# Mutating a nanobody against an Amycolatopsis STAS domain

The target is a STAS domain-containing protein from the bacterium Amycolatopsis. The site is a largely nonpolar helical surface, bordered by loops and a short strand.

Target sequence: MSTTTEPHDRGSRPAEFEAAGEVVRVRAPGDHLDARTAGQLVAPVAAAPPGATVVVDLSAVTHLSLEAAGTLMTLTRHCQAEGRTLRVAASDSARRKLALLGLDAVLPLQPPD

Starting nanobody: QVKLQESGGGLVQPGESLTLSCAVSVRTFSDYIFGWYRQAPGKQREMVASITPDGFALYLDSVKGRFTVSRDNTKNTVKLQMNSLKPEDTAIYYCNARDFGSGSLDQYWGQGTQVTVSS

In silico complex, binder last:
Amino acid sequence: MSTTTEPHDRGSRPAEFEAAGEVVRVRAPGDHLDARTAGQLVAPVAAAPPGATVVVDLSAVTHLSLEAAGTLMTLTRHCQAEGRTLRVAASDSARRKLALLGLDAVLPLQPPD
Amino acid sequence: QVKLQESGGGLVQPGESLTLSCAVSVRTFSDYIFGWYRQAPGKQREMVASITPDGFALYLDSVKGRFTVSRDNTKNTVKLQMNSLKPEDTAIYYCNARDFGSGSLDQYWGQGTQVTVSS
Repeated sequence: MSTTTEPHDRGSRPAEFEAAGEVVRVRAPGDHLDARTAGQLVAPVAAAPPGATVVVDLSAVTHLSLEAAGTLMTLTRHCQAEGRTLRVAASDSARRKLALLGLDAVLPLQPPD
Repeated sequence: QVKLQESGGGLVQPGESLTLSCAVSVRTFSDYIFGWYRQAPGKQREMVASITPDGFALYLDSVKGRFTVSRDNTKNTVKLQMNSLKPEDTAIYYCNARDFGSGSLDQYWGQGTQVTVSS
């Protein structure tokens, strides 16, 4: 057991963002999205240009906490208020978890890719 | 209620270094995500670096390996170490604070500090 922040082996990496014209893609920092790691998505999503399409890429996420779902809801509302289009690309397991919480109707979910 | 004051900008030659500092006056420093943004004349403001309450840093690709953001939770300061500066880094640099702890994501900006890298 590691008490340091050793990343999950093959699937872990820092959050990344890429901006190409009207599209900003922000990839989750690993296969677990929790309160801590969801915070890594905030700045790049919120920094997107007005009118941009922002894709939050959770395709590698297999575990999603309630707190992380709350962050995604807040980001969705923030993007709507700023006139940005938000999409959330989520794995089958992440989408199932969000649907159990009733969030599939309020988050702009799409399949990976 | 939230106040941000940048310092450390200036005129330098290519290849030189600068350290920007942001003095932060807030009730609970550890609740905030901080970032450095820059805006060159005629361009949109872009995020250069951000740092979470737990210290995780994220960088714009063009500055990775040259810039380092840090936060000192004891002194309520945020710093941006800028090494190997290039003329393309010339911009006004802004400190940004975003309230993450409350869940509001309200943001606050400093006044900016000019960084000029002469070609």

Numbering runs sequentially along each chain, without an antibody scheme, and residues belong to the nanobody unless marked as the target's. Initially, the CDR2 loop lies near target Arg36 and Gln40, CDR1 and CDR3 meet at target Val42, and the framework covers target Phe17 and Ala47.

All structures and binding changes here are computed predictions, not lab measurements. Each variant is built from and compared with the current lead, the best design so far.

## Phe100Leu

Can leucine replace Phe100, which rests on target Gly39 and Val42? The variant is predicted to bind worse, and its position on the target is uncertain. The shorter, branched side chain may lack the reach this CDR3 position needs.

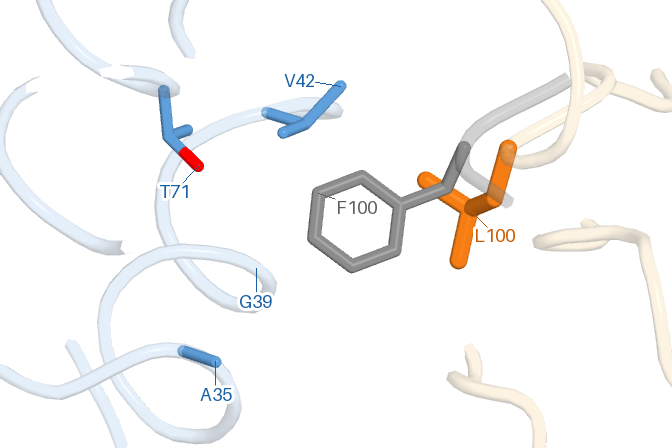
Phe100Leu, with the old side chain gray, the new one orange, and target Ala35, Gly39, Val42 and Thr71 blue. Dashes in these pictures mark polar contacts in a single prediction; some don't hold up in repeat predictions, and the text doesn't count them.

## Phe56Trp

Phe56 in CDR2 touches target Pro14 and Gln40, so what does a larger ring do? Computed binding goes down. No reliable arrangement of the complex emerges, perhaps because tryptophan is too bulky here.

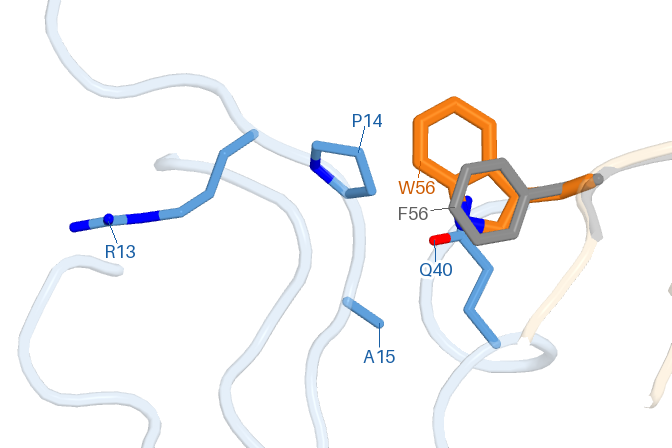
Phe56Trp overlaid on the earlier pose, near target Pro14 and Gln40.

## Gly103Ser

Gly103 in CDR3 only grazes target Thr74. What if it gains a small side chain? Serine is predicted to weaken binding, leaving the binding mode unclear. The loop may depend on a backbone shape that glycine adopts most easily.

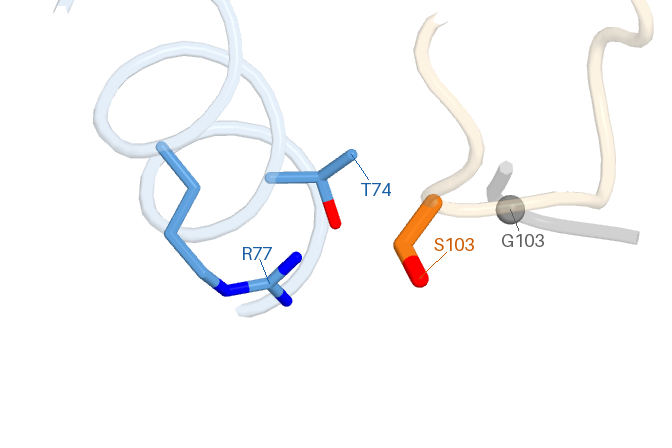
Gly103Ser overlaid on the earlier pose, near target Thr74 and Arg77.

## Thr52Ser

Does Thr52, lying against target Gln40, need its methyl group? The serine variant is expected to be a weaker binder and cannot be placed reliably. Since the hydroxyl remains, the methyl may fill space or steady CDR2.

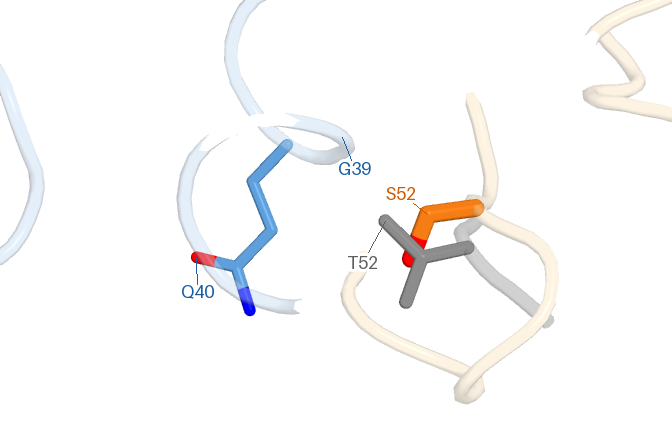
Thr52Ser beside target Gly39 and Gln40.

## Asp54Tyr, Phe56Tyr and Tyr59Leu

In CDR2, Asp54 touches target Arg36, Phe56 meets target Pro14 and Gln40, and Tyr59 brushes target Phe17. What happens when all three change? Computed binding goes up sharply, and this variant becomes the current lead.

Tyr54 lies against target Arg36, Tyr56 meets target Thr37 and Gln40, and Leu59 stays peripheral. The nanobody also shifts: the Gly103 backbone hydrogen bonds to target Arg77, and Leu105 trades target Leu75 for His78. An aromatic ring can stack on arginine's flat charged group, which may contribute, but this variant cannot separate the three mutations.

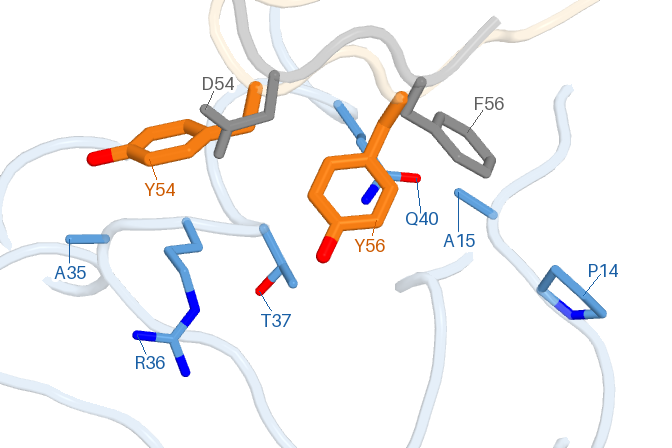
Phe56Tyr and Asp54Tyr near target Pro14, Arg36, Thr37 and Gln40.

## Tyr54Lys

Can lysine take over from Tyr54 against target Arg36? The mutation is predicted to be very damaging, with no dependable placement. It removes the ring and brings two positive charges together, and either could be responsible.

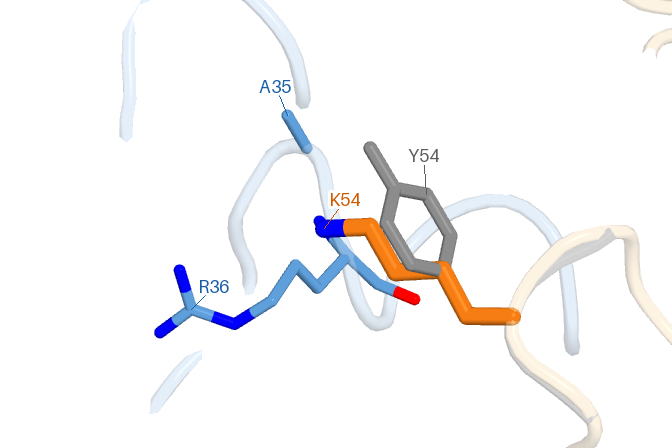
Tyr54Lys overlaid on the earlier pose, beside target Ala35 and Arg36.

## Tyr54Val, Tyr56Arg and Leu105Phe

The two tyrosines cover target Arg36, Thr37 and Gln40, while Leu105 touches target Val42, Thr74 and His78. How do valine, arginine and phenylalanine compare? The variant is predicted to bind far worse, and its contacts are unresolved. Lost ring packing, charge repulsion or crowding in CDR3 could each play a part.

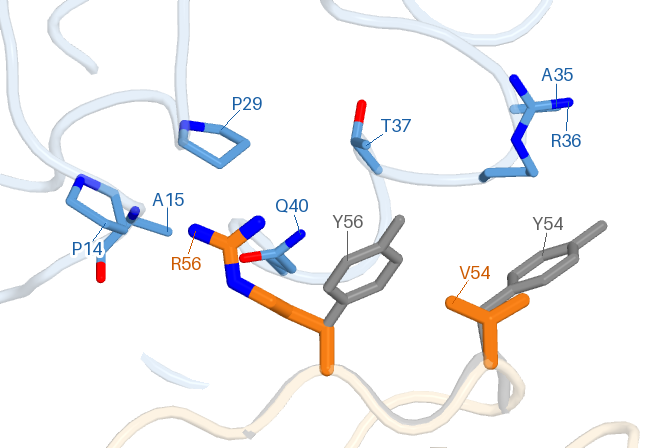
Tyr56Arg and Tyr54Val overlaid on the earlier pose, near target Arg36, Thr37 and Gln40.

## Thr52Tyr

Thr52 now sits against target Gly39 and Gln40. Does tyrosine suit that spot? Computed binding goes down steeply, without a clear docking position. Taken with the serine result, this suggests a snug space that fits threonine.

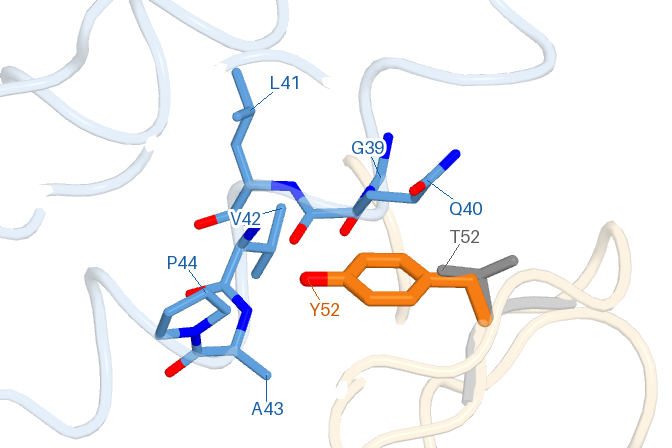
Thr52Tyr overlaid on the earlier pose, along target Gly39 through Pro44.

## Thr52His, Tyr54Phe and Gly103Met

Thr52 contacts target Gly39 and Gln40, Tyr54 meets target Arg36, and Gly103 bonds to target Arg77. What comes of enlarging two side chains and removing the tyrosine hydroxyl? The variant is expected to be a much weaker binder, with no settled orientation. Positions 52 and 103 have already proved sensitive, so Phe54 need not be the cause.

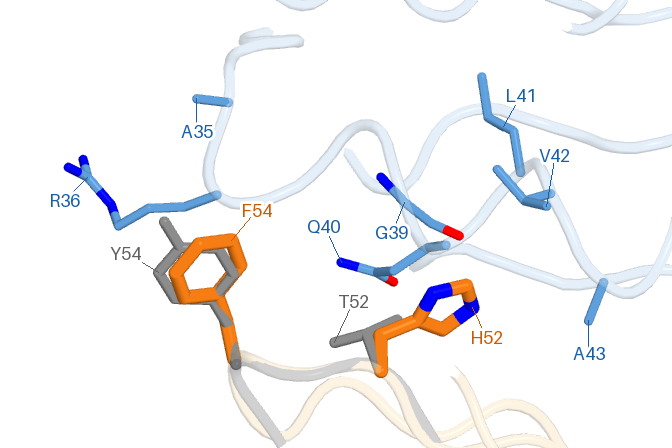
Tyr54Phe and Thr52His overlaid on the earlier pose, near target Arg36, Gly39 and Gln40.

## Ile33Val, Tyr54Val and Leu58Trp

Ile33 in CDR1 covers target Gly39 and Val42, Tyr54 touches target Arg36, and Leu58 sits among target Ala15, Phe17 and Pro44. What if the first two shrink and the third grows? This is predicted to weaken binding greatly, and the complex is poorly defined. The valines may leave gaps, or tryptophan may overfill its space.

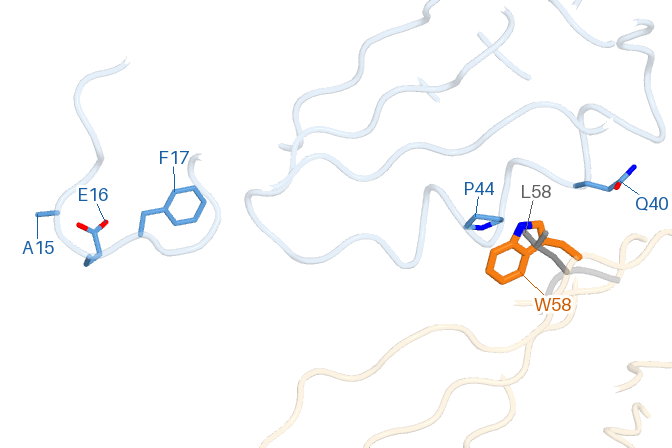
Leu58Trp near target Ala15, Phe17, Gln40 and Pro44.

## Arg98Ile

Arg98 in CDR3 leans on target Ala46. How does isoleucine fare there? The mutation is predicted to be advantageous and joins the current lead.

Ile98 contacts target Val42 and Ala43, while Gln107 gains a hydrogen bond to the backbone of target Ala46. This nonpolar patch probably suits a hydrocarbon side chain better than a charged one, which is costly to pull out of water.

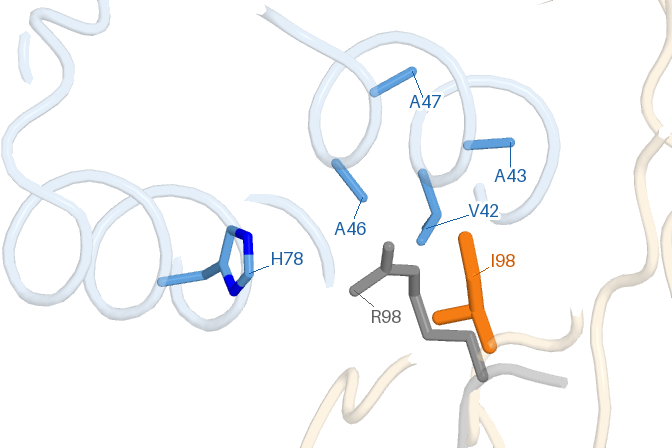
Arg98Ile beside target Val42, Ala43 and Ala46.

## Asp106Ser

Asp106 has no lasting contact with the target, so does its charge matter? Serine is predicted to be tolerated, with binding about the same, and the current lead keeps aspartate. Ser106 makes no consistent contact either, which likely explains the indifference.

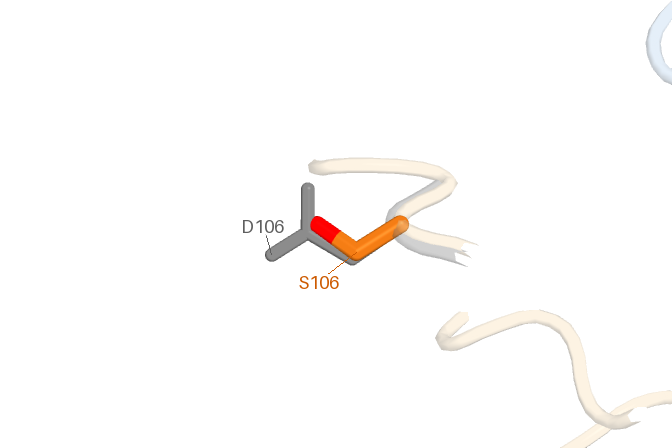
Asp106Ser, with no target residue close enough to draw.

## Tyr54Leu, Leu59Asn and Phe100Asp

Tyr54 meets target Arg36, Leu59 skims target Phe17, and Phe100 covers target Gly39 and Val42. Can leucine and two polar residues stand in? Computed binding goes down sharply.

None of the replacements holds a steady contact. The nanobody shifts, separating Ile33 from target Gly39, Tyr56 from target Thr37, and Ile98 from target Val42. A charge facing nonpolar surface and the missing ring at 54 are both plausible causes.

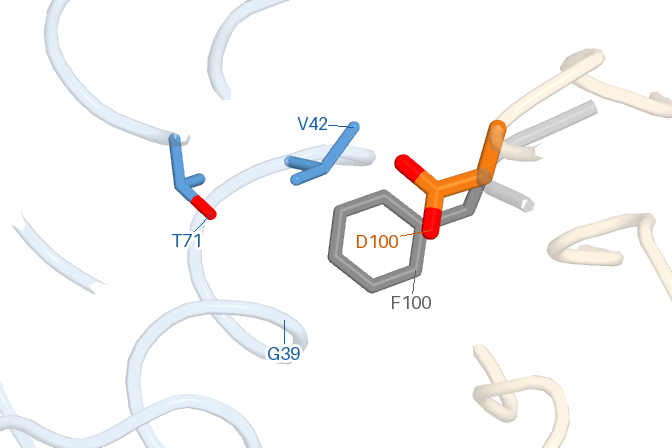
Phe100Asp near target Gly39, Val42 and Thr71.

## Leu58Val, Asp99Tyr and Phe100Met

Leu58 touches target Ala15, Phe17 and Pro44, Asp99 has no regular target partner, and Phe100 rests on target Gly39 and Val42. What do valine, tyrosine and methionine bring? The variant is predicted to bind better and becomes the current lead.

Val58 contacts target Ala15, Phe17 and Gln40, Met100 reaches target Val42, Thr71 and Thr74, and Tyr99 makes no stable contact. Framework Lys64 gains a salt bridge with target Glu16, Leu105 exchanges target Thr74 for Ala46, and the Gln107 hydrogen bond is lost. Flexible methionine may follow the helical surface better than a rigid ring, though the gain belongs to the set.

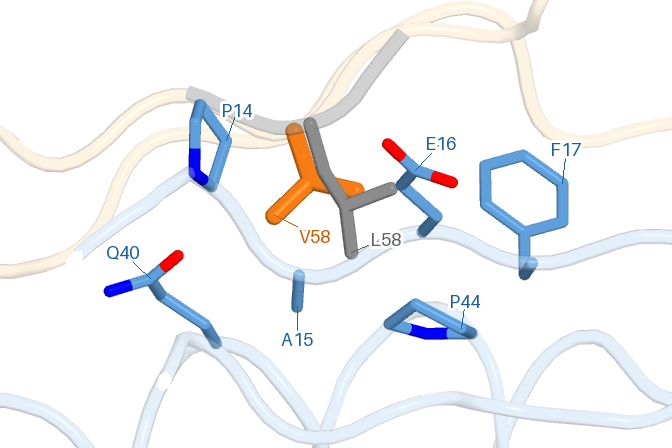
Leu58Val near target Ala15, Glu16, Phe17 and Gln40.

## Val58Ile, Leu59Phe and Ile98Phe

Val58 meets target Ala15, Phe17 and Gln40, Leu59 grazes target Phe17, and Ile98 covers target Val42 and Ala43. What does extra nonpolar bulk do? It is predicted to weaken binding.

Ile58 adds target Pro44 and Phe98 adds target Ala46, while Phe59 remains marginal. However, the Lys64 salt bridge disappears and Leu105 loses target Ala46. The larger side chains may win their contacts at the expense of more useful ones.

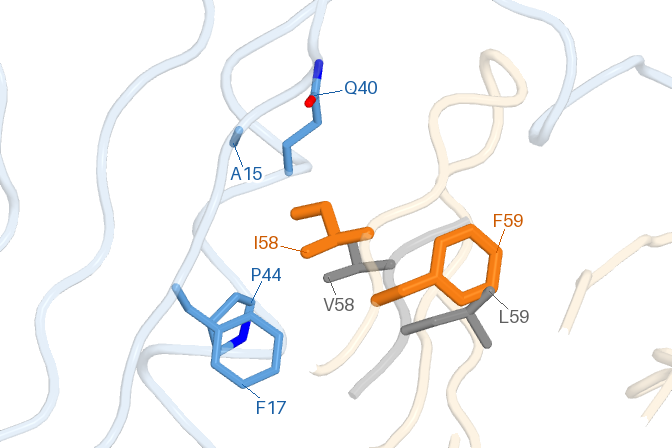
Val58Ile and Leu59Phe near target Ala15, Phe17, Gln40 and Pro44.

## Leu105Asn

Leu105 lies against target Ala46 and His78. Will a polar residue of similar size serve? The variant is predicted to bind much worse and has no trustworthy placement. Burying an amide without hydrogen bond partners is costly, so leucine's nonpolar character probably matters.

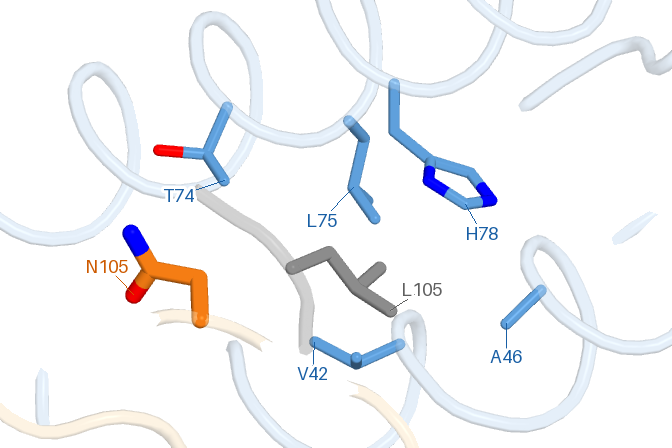
Leu105Asn overlaid on the earlier pose, near target Val42, Ala46 and His78.

## Tyr56Phe, Leu59Tyr and Asp106Asn

Tyr56 contacts target Arg36, Thr37 and Gln40, Leu59 brushes target Phe17, and Asp106 has no steady target partner. What follows from restoring two starting residues and removing a charge? Computed binding is essentially unchanged, and the current lead stays.

Phe56 keeps target Arg36 and Gln40 but loses Thr37, while the other two remain peripheral. This hints that Asp54Tyr drives the earlier gain from the three CDR2 mutations, although it is never tested alone.

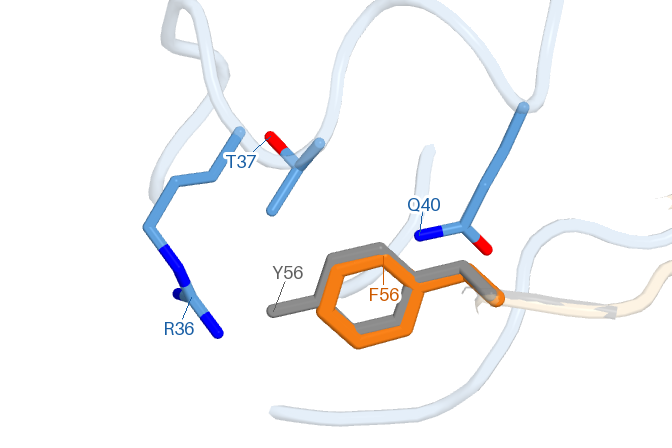
Tyr56Phe beside target Arg36, Thr37 and Gln40.

## Ser50Ala, Tyr56Leu and Leu105Asn

Ser50 just reaches target Ala43, Tyr56 spans target Arg36, Thr37 and Gln40, and Leu105 meets target Ala46 and His78. How does changing all three play out? The combination is predicted to be severely damaging, leaving the contacts uncertain. Leu105Asn alone causes a large drop, so the other two cannot be judged.

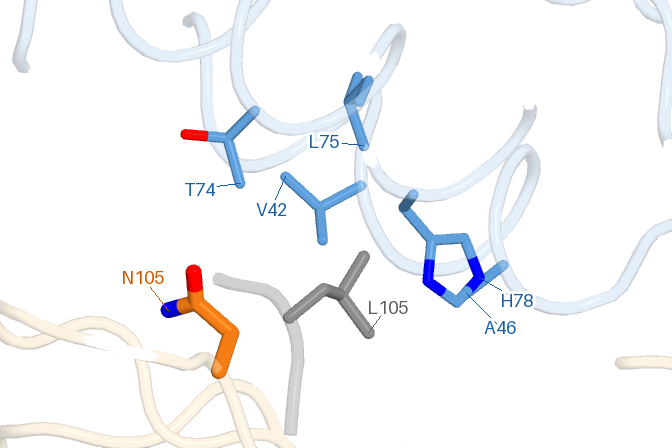
Leu105Asn overlaid on the earlier pose, near target Ala46, Thr74 and His78.

## The final design

The best design carries Asp54Tyr, Phe56Tyr, Leu58Val, Tyr59Leu, Arg98Ile, Asp99Tyr and Phe100Met. It is expected to be a far stronger binder than the starting nanobody, and its interface is modelled with confidence.

Final sequence: QVKLQESGGGLVQPGESLTLSCAVSVRTFSDYIFGWYRQAPGKQREMVASITPYGYAVLLDSVKGRFTVSRDNTKNTVKLQMNSLKPEDTAIYYCNAIYMGSGSLDQYWGQGTQVTVSS

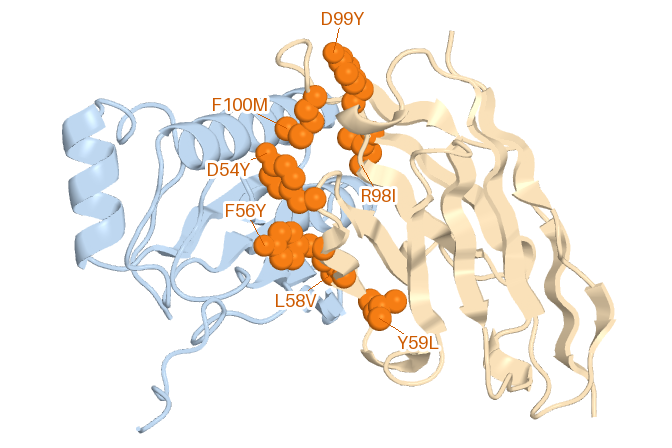
The final complex, with the target pale blue, the nanobody pale orange and the mutated side chains as orange spheres.

## What this target wants from a binder

In CDR2, the predictions favor aromatic rings around target Arg36 and Gln40: tyrosine at 54, and tyrosine or phenylalanine at 56. Threonine suits position 52, and a modest aliphatic residue at 58 fits beside target Phe17.

In CDR3, they favor nonpolar side chains against the target helices: Ile98 and Met100 around target Val42, and Leu105 against target Ala46 and His78. Glycine is preferred at 103, where the backbone bonds to target Arg77. Ile33 and framework Tyr37, Met47 and Leu60 extend the packing, and Lys64 pairs with target Glu16, though none of these is tested individually.

The predictions argue against lysine at 54, tryptophan at 56, leucine at 100, resizing Thr52, and polar residues in place of CDR3's nonpolar contacts. Fit appears to matter more than bulk, since a larger side chain can touch more of the target while computed binding goes down.